Researcher: The target is cytochrome c prime from Pseudomonadota.

Target sequence: MRAFSTLAFAAVVATVALPASAQFAKAEDAIKYRQSALSVLGTHFSRLGAMANGKMPFDAKSAQESAEVVAFMSKLPWAGFGAGTEGGKAKPEVWKEQAKFHDLSGKMEAEVVKLNAAAKTGNLDNLKTAFGPAANSCKSCHDSFRNK

Starting minibinder sequence: SEEEIRREELKDFVLENKEEFKEIGFDATMTVYGDAEEKKENLEDEGLSEEELDEFMEEDAVDLFSEKIKEEFGIEFSREEIKILQENGYKLL

The predicted pose of the binder on its target:
């Protein structure tokens, strides 16, 4: 008599720990969310830059619309940086230096609000004056927190 | 002409790599303008006019664009080729 050993497939249920931020089921979803939000923000910010530096004709209505998008979208990416969402081009410092990260993101939000106010005037010189500080706030965060 | 053929090749390269060129354009814009206050202070101490400061910033943007393209694609283009790539990159916006 041959004894059949039944190999029970014990399904190893690896419980995937959800990130501390419950907004996203997986880290990959949070990364995609913040990358998508920053892509939209970046496209409109770059259009404002092109108008400010003379690479694109200045159009007051287009500048107003893009500045509104930048100001609105500037609030969205941060939800995608919760605990356990390491990845993409984000440096580990985002999660190690959270006070600095929130300080710089808050400063960026404030500068793009001023950029939006400048764009609403319909005056190219006002747009140019506000664009530099807004760009500096973007660069400051990227220098500290974005991989190259 | 040979020059026209090259220009079309560079335009096609931009169109084949749209997302990379949008990101490169954003990074270059952010860096050039993000540094502008400090650079203007240093260059104003040297006595440059507003027009000279704008020209310096434009050339700095070309240099930075070249650096980012080399980082992304491993390709070193001539300065004139970079200007063509940059021009077509702005058209993606």
């Amino acid at each position: 008599m041959r004894a059949f050993s039944t190999l029970a497939f014990a399904a190893v249920v690896a419980t995937v720990a959800l990130p501390a931020s419950a907004q996203f089921a997986k880290a990959e979803d949070a990364i995609k969310y913040r990358q998508s939000a920053l892509s939209v923000l970046g496209t409109h910010f770059s259009r404002l830059g092109a108008m400010a530096n003379g690479k694109m004709p200045f159009d007051a209505k287009s500048a107003q619309e893009s500045a509104e998008v930048v100001a609105f979208m500037s609030k969205l990416p941060w939800a995608g940086f919760g605990a356990g969402t390491e990845g993409g081009k984000a440096k580990p410092e985002v999660w190690k230096e959270q006070a600095k990260f929130h300080d710089l993101s808050g400063k960026m939000e404030a500068e793009v609000v001023k950029l939006n106010a400048a764009a609403k005037t319909g005056n190219l010189d006002n747009l140019k004056t506000a664009f530099g500080p807004a760009a500096n706030s973007c660069k400051s965060c990227h220098d500290s927190f974005r991989n190259k | 002409s040979e020059e026209e053929i090259r220009r079309e090749e560079l335009k096609d390269f931009v169109l084949e790599n749209k997302e990379e060129f949008k990101e490169i354009g954003f990074d270059a814009t952010m860096t050039v303008y993000g540094d502008a206050e400090e650079k203007k202070e240093n260059l104003e101490d040297e006595g440059l006019s507003e027009e000279e400061l704008d020209e310096f910033m434009e050339e700095d943007a070309v240099d930075l664009f070249s650096e980012k393209i080399k980082e992304e694609f491993g390709i070193e283009f001539s300065r004139e080729e970079i200007k063509i790539l940059q021009e077509n990159g702005y058209k993606l916006l």

Modeller: All the structures and shifts in binding discussed here are computed predictions rather than measurements.

Researcher: What does Glu37Gln, in the binder's second helix, do?

Modeller: It gives a predicted gain. Glu37 has no steady partner, whereas glutamine rests against the target's Gly132, Pro133 and Asn136. A neutral amide may suit this uncharged patch better, although binder Asp35 stops packing against target Lys139. This design becomes the parent, the running best on which changes are made and judged.

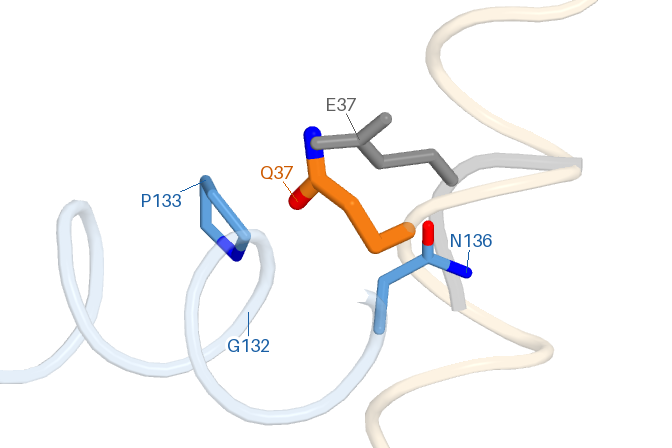
Glu37Gln beside target Gly132, Pro133 and Asn136, with the old side chain gray, the new one orange and target residues blue. Only one of the repeated predictions is pictured each time, with dashes for its possible hydrogen bonds; the description keeps to bonds found in a majority of the models.

Researcher: And Glu23Lys, in the same helix?

Modeller: The modelled interaction gets much weaker, so the parent stays. Glu23 forms salt bridges with target Lys89 and Arg146; with lysine, the binder cannot be placed reliably. A positive charge facing those positive residues probably repels them.

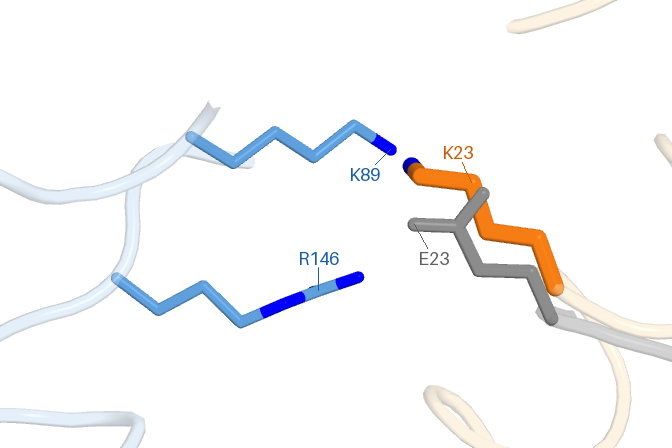
Glu23Lys laid onto the parent's pose, near target Lys89 and Arg146.

Researcher: What about Asp27Gln, one turn along?

Modeller: That is a large predicted loss, and Asp27 remains. Aspartate pairs with target Arg146, while the glutamine design has no dependable pose. Losing the charge may contribute, but this alone doesn't show that the position requires an acid.

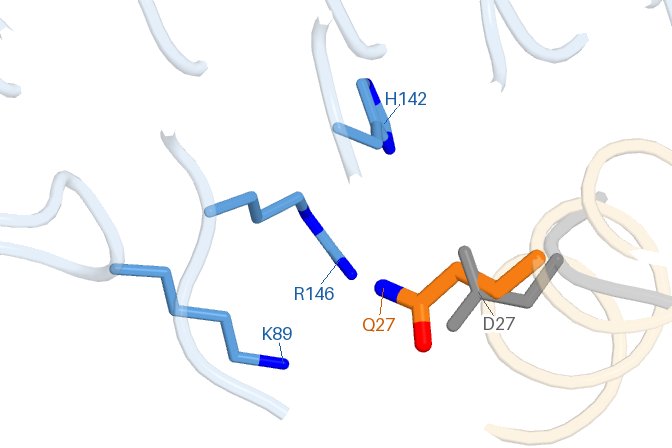
Asp27Gln overlaid on the parent's pose, with target Lys89, His142 and Arg146.

Researcher: How does Glu38Asp, also in the second helix, fare?

Modeller: Predicted binding is about the same, so the change isn't kept. Glu38 only grazes target Asn136 and Lys139. The shorter aspartate makes a hydrogen bond to that asparagine, with no evident net benefit.

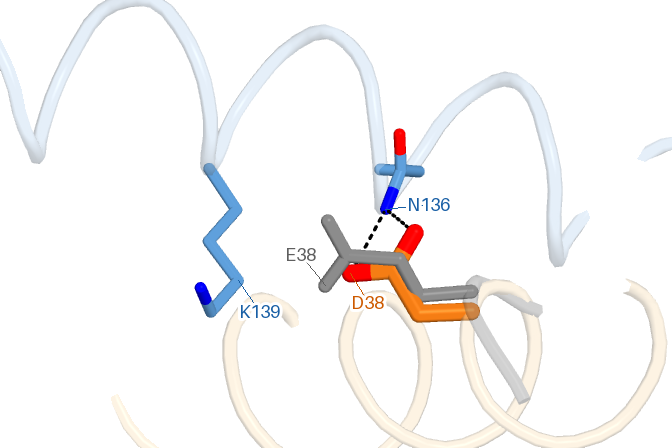
Glu38Asp beside target Asn136 and Lys139.

Researcher: What happens with Tyr90Gln, in the fourth helix?

Modeller: It is expected to hurt badly, and Tyr90 stays. Tyrosine lies against target Ala50 and Lys55; glutamine keeps only the lysine. Binder Leu93 also loses its packing against target Ser46 and Arg47, suggesting that the ring helps seat the binder's tail.

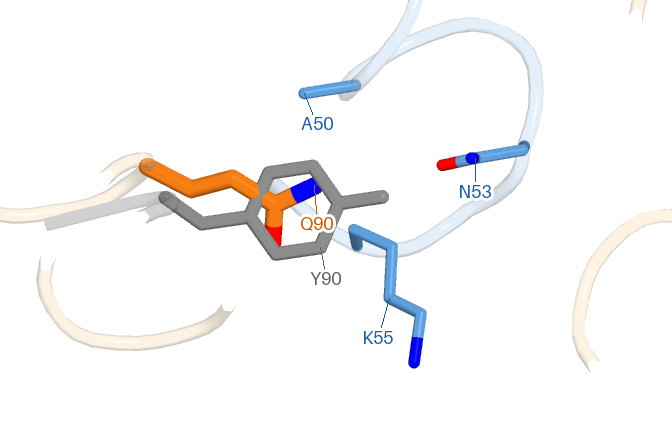
Tyr90Gln with target Ala50, Asn53 and Lys55.

Researcher: And Tyr33Phe, back in the second helix?

Modeller: The modelled interaction gets stronger, making this the parent. Tyrosine touches target Asn53 and Phe131 and hydrogen-bonds to the backbone of Gly49 and Asn53. Phenylalanine gives up those bonds but extends the packing to target Gly49, Ala52 and Ala135, so this largely nonpolar site seems to prefer a bare ring. Elsewhere, binder Glu38 gains a salt bridge to target Lys139, while binder Gly34 loses its backbone hydrogen bond to target Asn136.

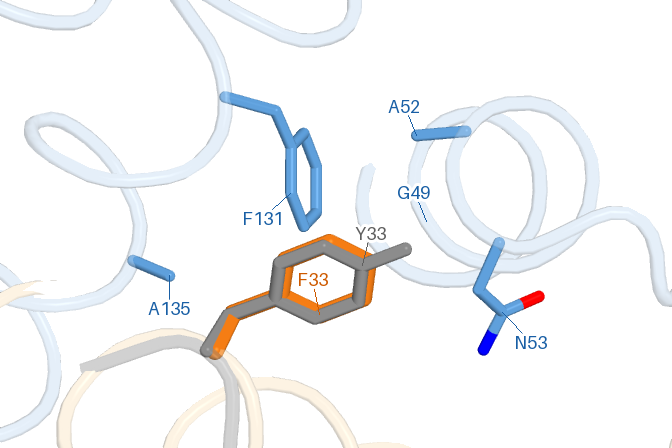
Tyr33Phe among target Gly49, Ala52, Asn53, Phe131 and Ala135.

Researcher: What does Met30Thr do, a turn earlier?

Modeller: It brings a predicted loss, so Met30 is retained. Methionine reaches target Cys138, Lys139 and His142, whereas threonine touches Phe45 and Cys138. The short, branched side chain probably cannot span the same surface.

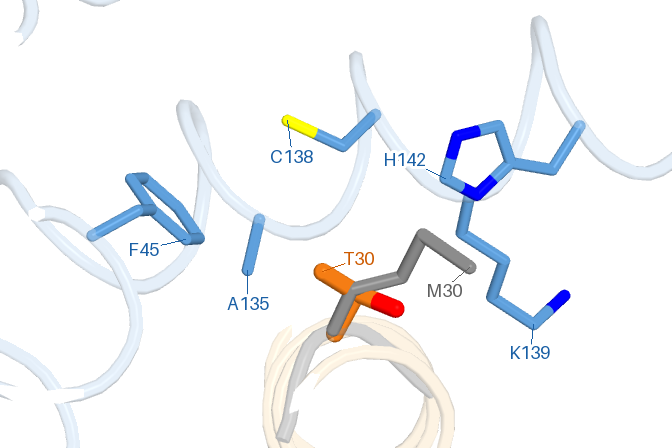
Met30Thr near target Phe45, Cys138, Lys139 and His142.

Researcher: How about Phe26Met, on that face of the helix?

Modeller: The modelled interaction weakens, and the parent stands. Phe26 covers target Gly42 and Phe45, but methionine meets only Gly42. Glycine leaves room on a helix surface, which a flat ring may fill better while reaching the neighbouring aromatic.

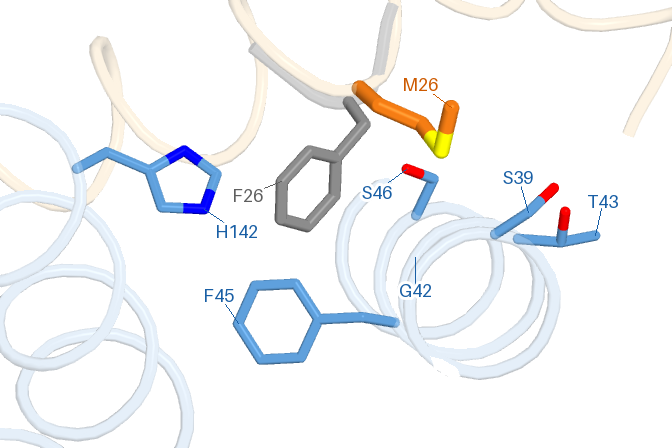
Phe26Met facing target Gly42 and Phe45.

Researcher: And Phe26Ile?

Modeller: The predicted loss is large, so it is dropped. The ring's contacts with target Gly42 and Phe45 give way to an uncertain placement of the whole binder. Isoleucine branches close to the backbone and may be the wrong shape, despite being hydrophobic.

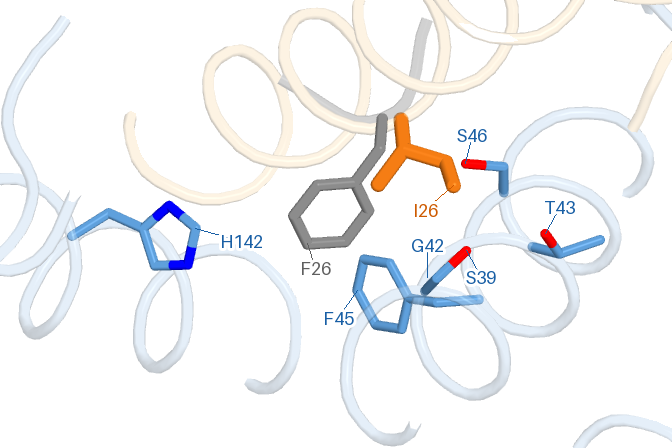
Phe26Ile laid onto the parent's pose, by target Gly42 and Phe45.

Researcher: What comes of Tyr90Phe, in the fourth helix?

Modeller: It is expected to hurt greatly, and tyrosine stays. The parent's ring sits against target Ala50 and Lys55, but without its hydroxyl no trustworthy pose emerges. The hydroxyl seems to matter here, though those contacts don't explain why.

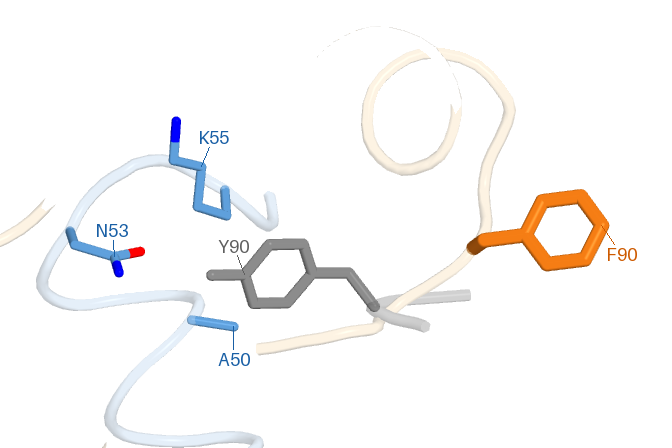
Tyr90Phe overlaid on the parent's pose, with target Ala50, Asn53 and Lys55.

Researcher: What about Phe26Tyr?

Modeller: The modelled interaction gets far weaker, leaving the parent in place. Tyrosine preserves the packing against target Gly42 and Phe45 and adds His142, while binder Glu38 loses its salt bridge to target Lys139. Burying a hydroxyl could be costly, but the contacts don't account for so large a drop.

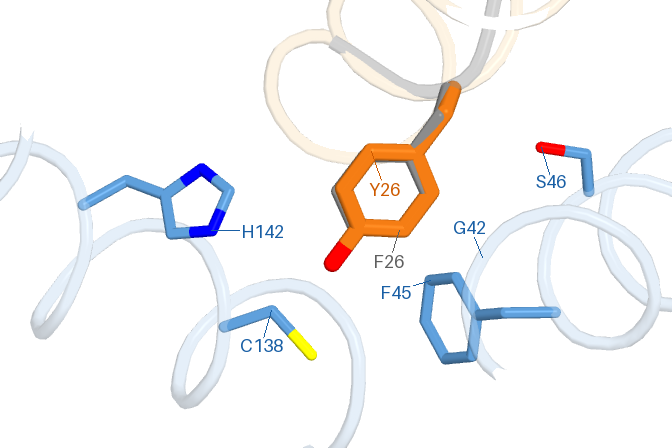
Phe26Tyr beside target Gly42, Phe45 and His142.

Researcher: And Phe26Lys?

Modeller: A large predicted loss rules it out. Lysine keeps target Gly42 but trades Phe45 for Thr43 and Ser46, hydrogen-bonding to Thr43. The binder shifts, and its Glu23, Tyr90 and Leu93 lose contacts with target Lys89, Ala50 and Arg47 respectively. Phenylalanine may therefore help position the wider interface.

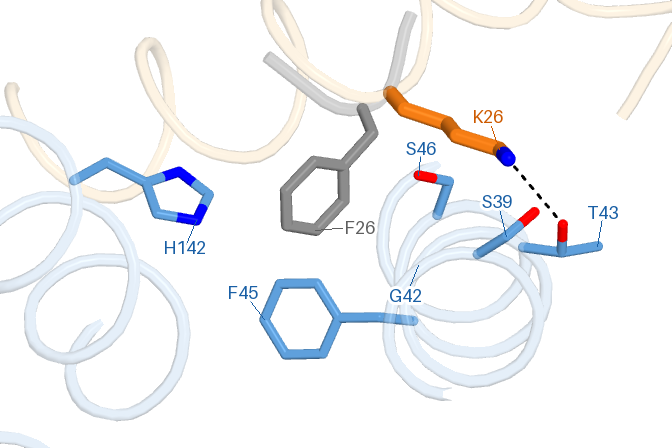
Phe26Lys with target Gly42, Thr43, Phe45 and Ser46.

Researcher: How does Gln37Leu, in the second helix, turn out?

Modeller: It is expected to hurt severely, so Gln37 remains. Glutamine lies against target Gly132, Pro133 and Asn136, whereas leucine meets target Ala50 and Lys55 in a different pose. A greasy side chain here may encourage another, poorer arrangement.

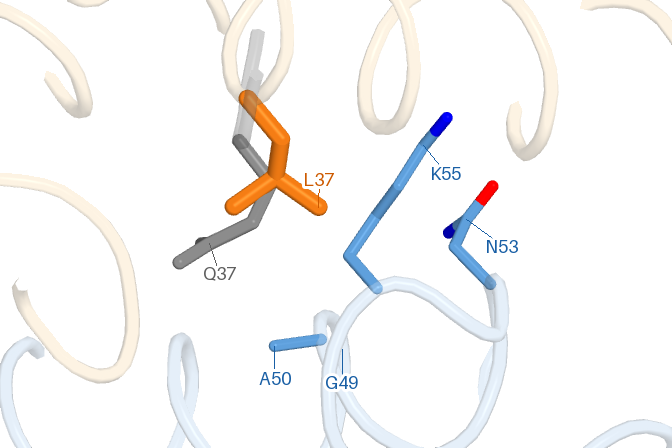
Gln37Leu with the old binder laid onto the new pose, near target Ala50 and Lys55.

Researcher: What does Phe26Asn do?

Modeller: The modelled interaction becomes much weaker, and Phe26 stays. Asparagine retains target Gly42 and hydrogen-bonds to Ser46, but leaves Phe45. Binder Met30 moves from target Lys139 to Phe45, binder Glu38 loses its salt bridge, and both it and binder Gly34 gain hydrogen bonds to target Asn136. These polar contacts apparently cannot replace the ring.

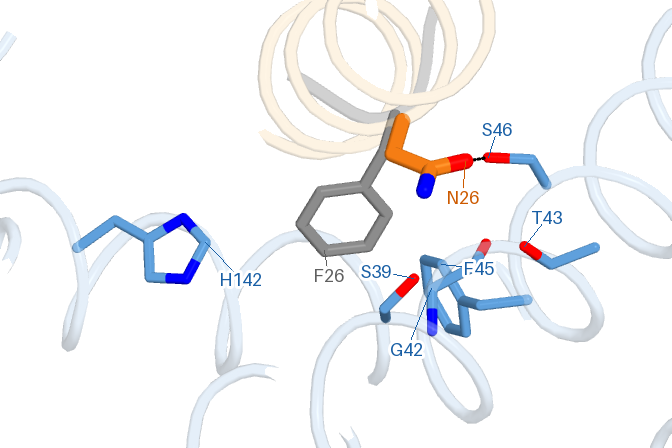
Phe26Asn near target Gly42, Phe45 and Ser46.

Researcher: And Gly89Arg, in the fourth helix?

Modeller: This is expected to help, and the design becomes the parent. Glycine makes no lasting contact, while arginine reaches target Ser46 with a hydrogen bond. Binder Thr29 also picks up packing against target Phe45. Both may contribute, as may replacing a flexible glycine within a helix.

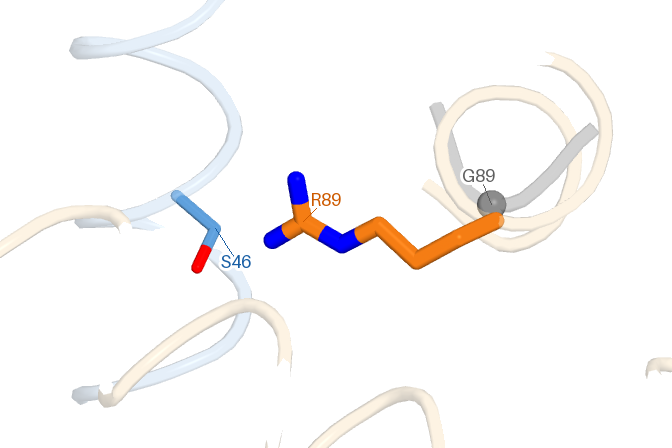
Gly89Arg beside target Ser46.

Researcher: What about Ile75Leu, in a binder loop?

Modeller: Predicted binding is essentially unchanged, and Ile75 is kept. Neither side chain touches the target consistently, which probably explains the indifference.

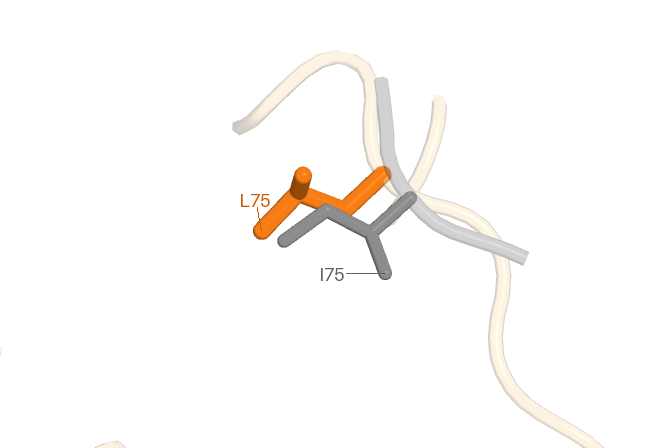
Ile75Leu, with no target residue close enough to draw.

Researcher: How does Leu93Gln, at the binder's tail, fare?

Modeller: It gives a predicted loss and is set aside. Leucine nestles against target Ser46, Arg47 and Met56, with a backbone hydrogen bond to Arg47. Glutamine loses that arginine entirely, and binder Arg89 loses its bond to target Ser46. A nonpolar side chain may anchor the tail better.

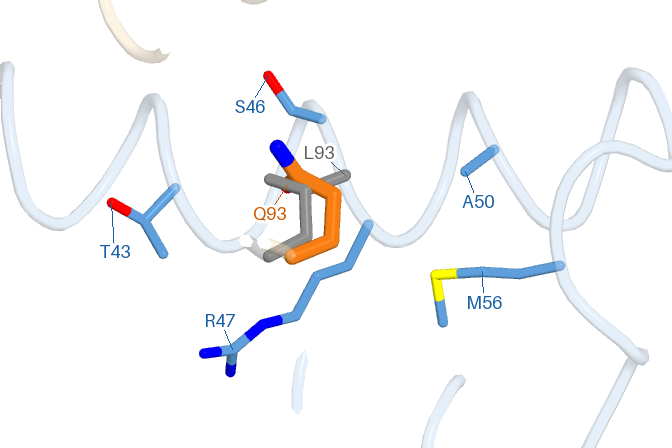
Leu93Gln among target Ser46, Arg47 and Met56.

Researcher: And Asp27Met, in the second helix?

Modeller: The modelled interaction holds about level, so the parent stays. Methionine packs against target Arg146 in place of aspartate's salt bridge, and binder Glu23 loses its pairing with target Lys89. Nonpolar packing may compensate for the missing charge in a way glutamine cannot.

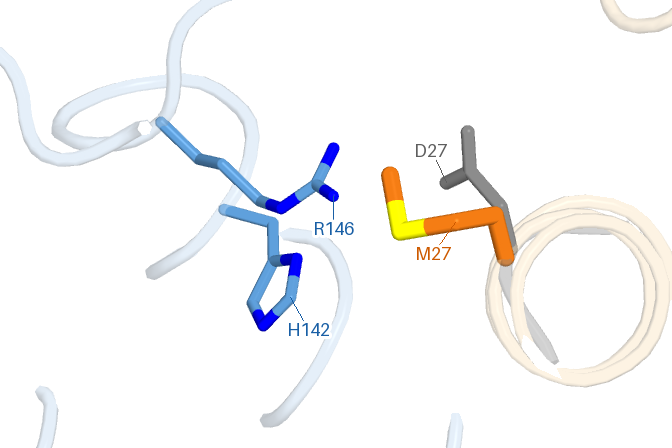
Asp27Met beside target His142 and Arg146.

Researcher: Which design is best overall?

Modeller: The one carrying Glu37Gln + Tyr33Phe + Gly89Arg, a large predicted gain over the start, with a confidently modelled interface.

Its sequence: SEEEIRREELKDFVLENKEEFKEIGFDATMTVFGDAQEKKENLEDEGLSEEELDEFMEEDAVDLFSEKIKEEFGIEFSREEIKILQENRYKLL

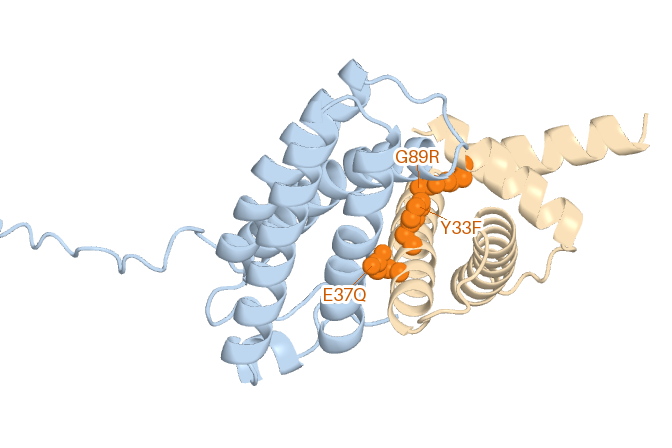
The final complex, target pale blue and binder pale orange, with the side chains from Glu37Gln + Tyr33Phe + Gly89Arg as orange spheres.

Researcher: What does this target want from a binder?

Modeller: The predictions favor a nonpolar stripe along the binder's second helix: Phe26 over target Gly42 and Phe45, a long Met30 reaching target Cys138, Lys139 and His142, and Phe33 between target Gly49, Ala52 and Phe131.

Around it, they favor acids facing positive charges: binder Glu23 meets target Lys89 and Arg146, binder Asp35 and Glu38 meet target Lys139, and binder Glu58 meets target Lys55, though Asp35 and Glu58 are never varied. Binder position 27 accepts aspartate or methionine, and position 37 does best with glutamine. At the binder's far end, Arg89 supplies a hydrogen bond while Tyr90 and Leu93 supply packing.

They argue against reversing the charge at binder position 23, replacing Phe26, shortening Met30 to threonine, putting leucine at 37, or putting glutamine at 27, 90 or 93. Even a ring's hydroxyl needs judging site by site: the predictions favor leaving it off at 26 and 33 and keeping it at 90.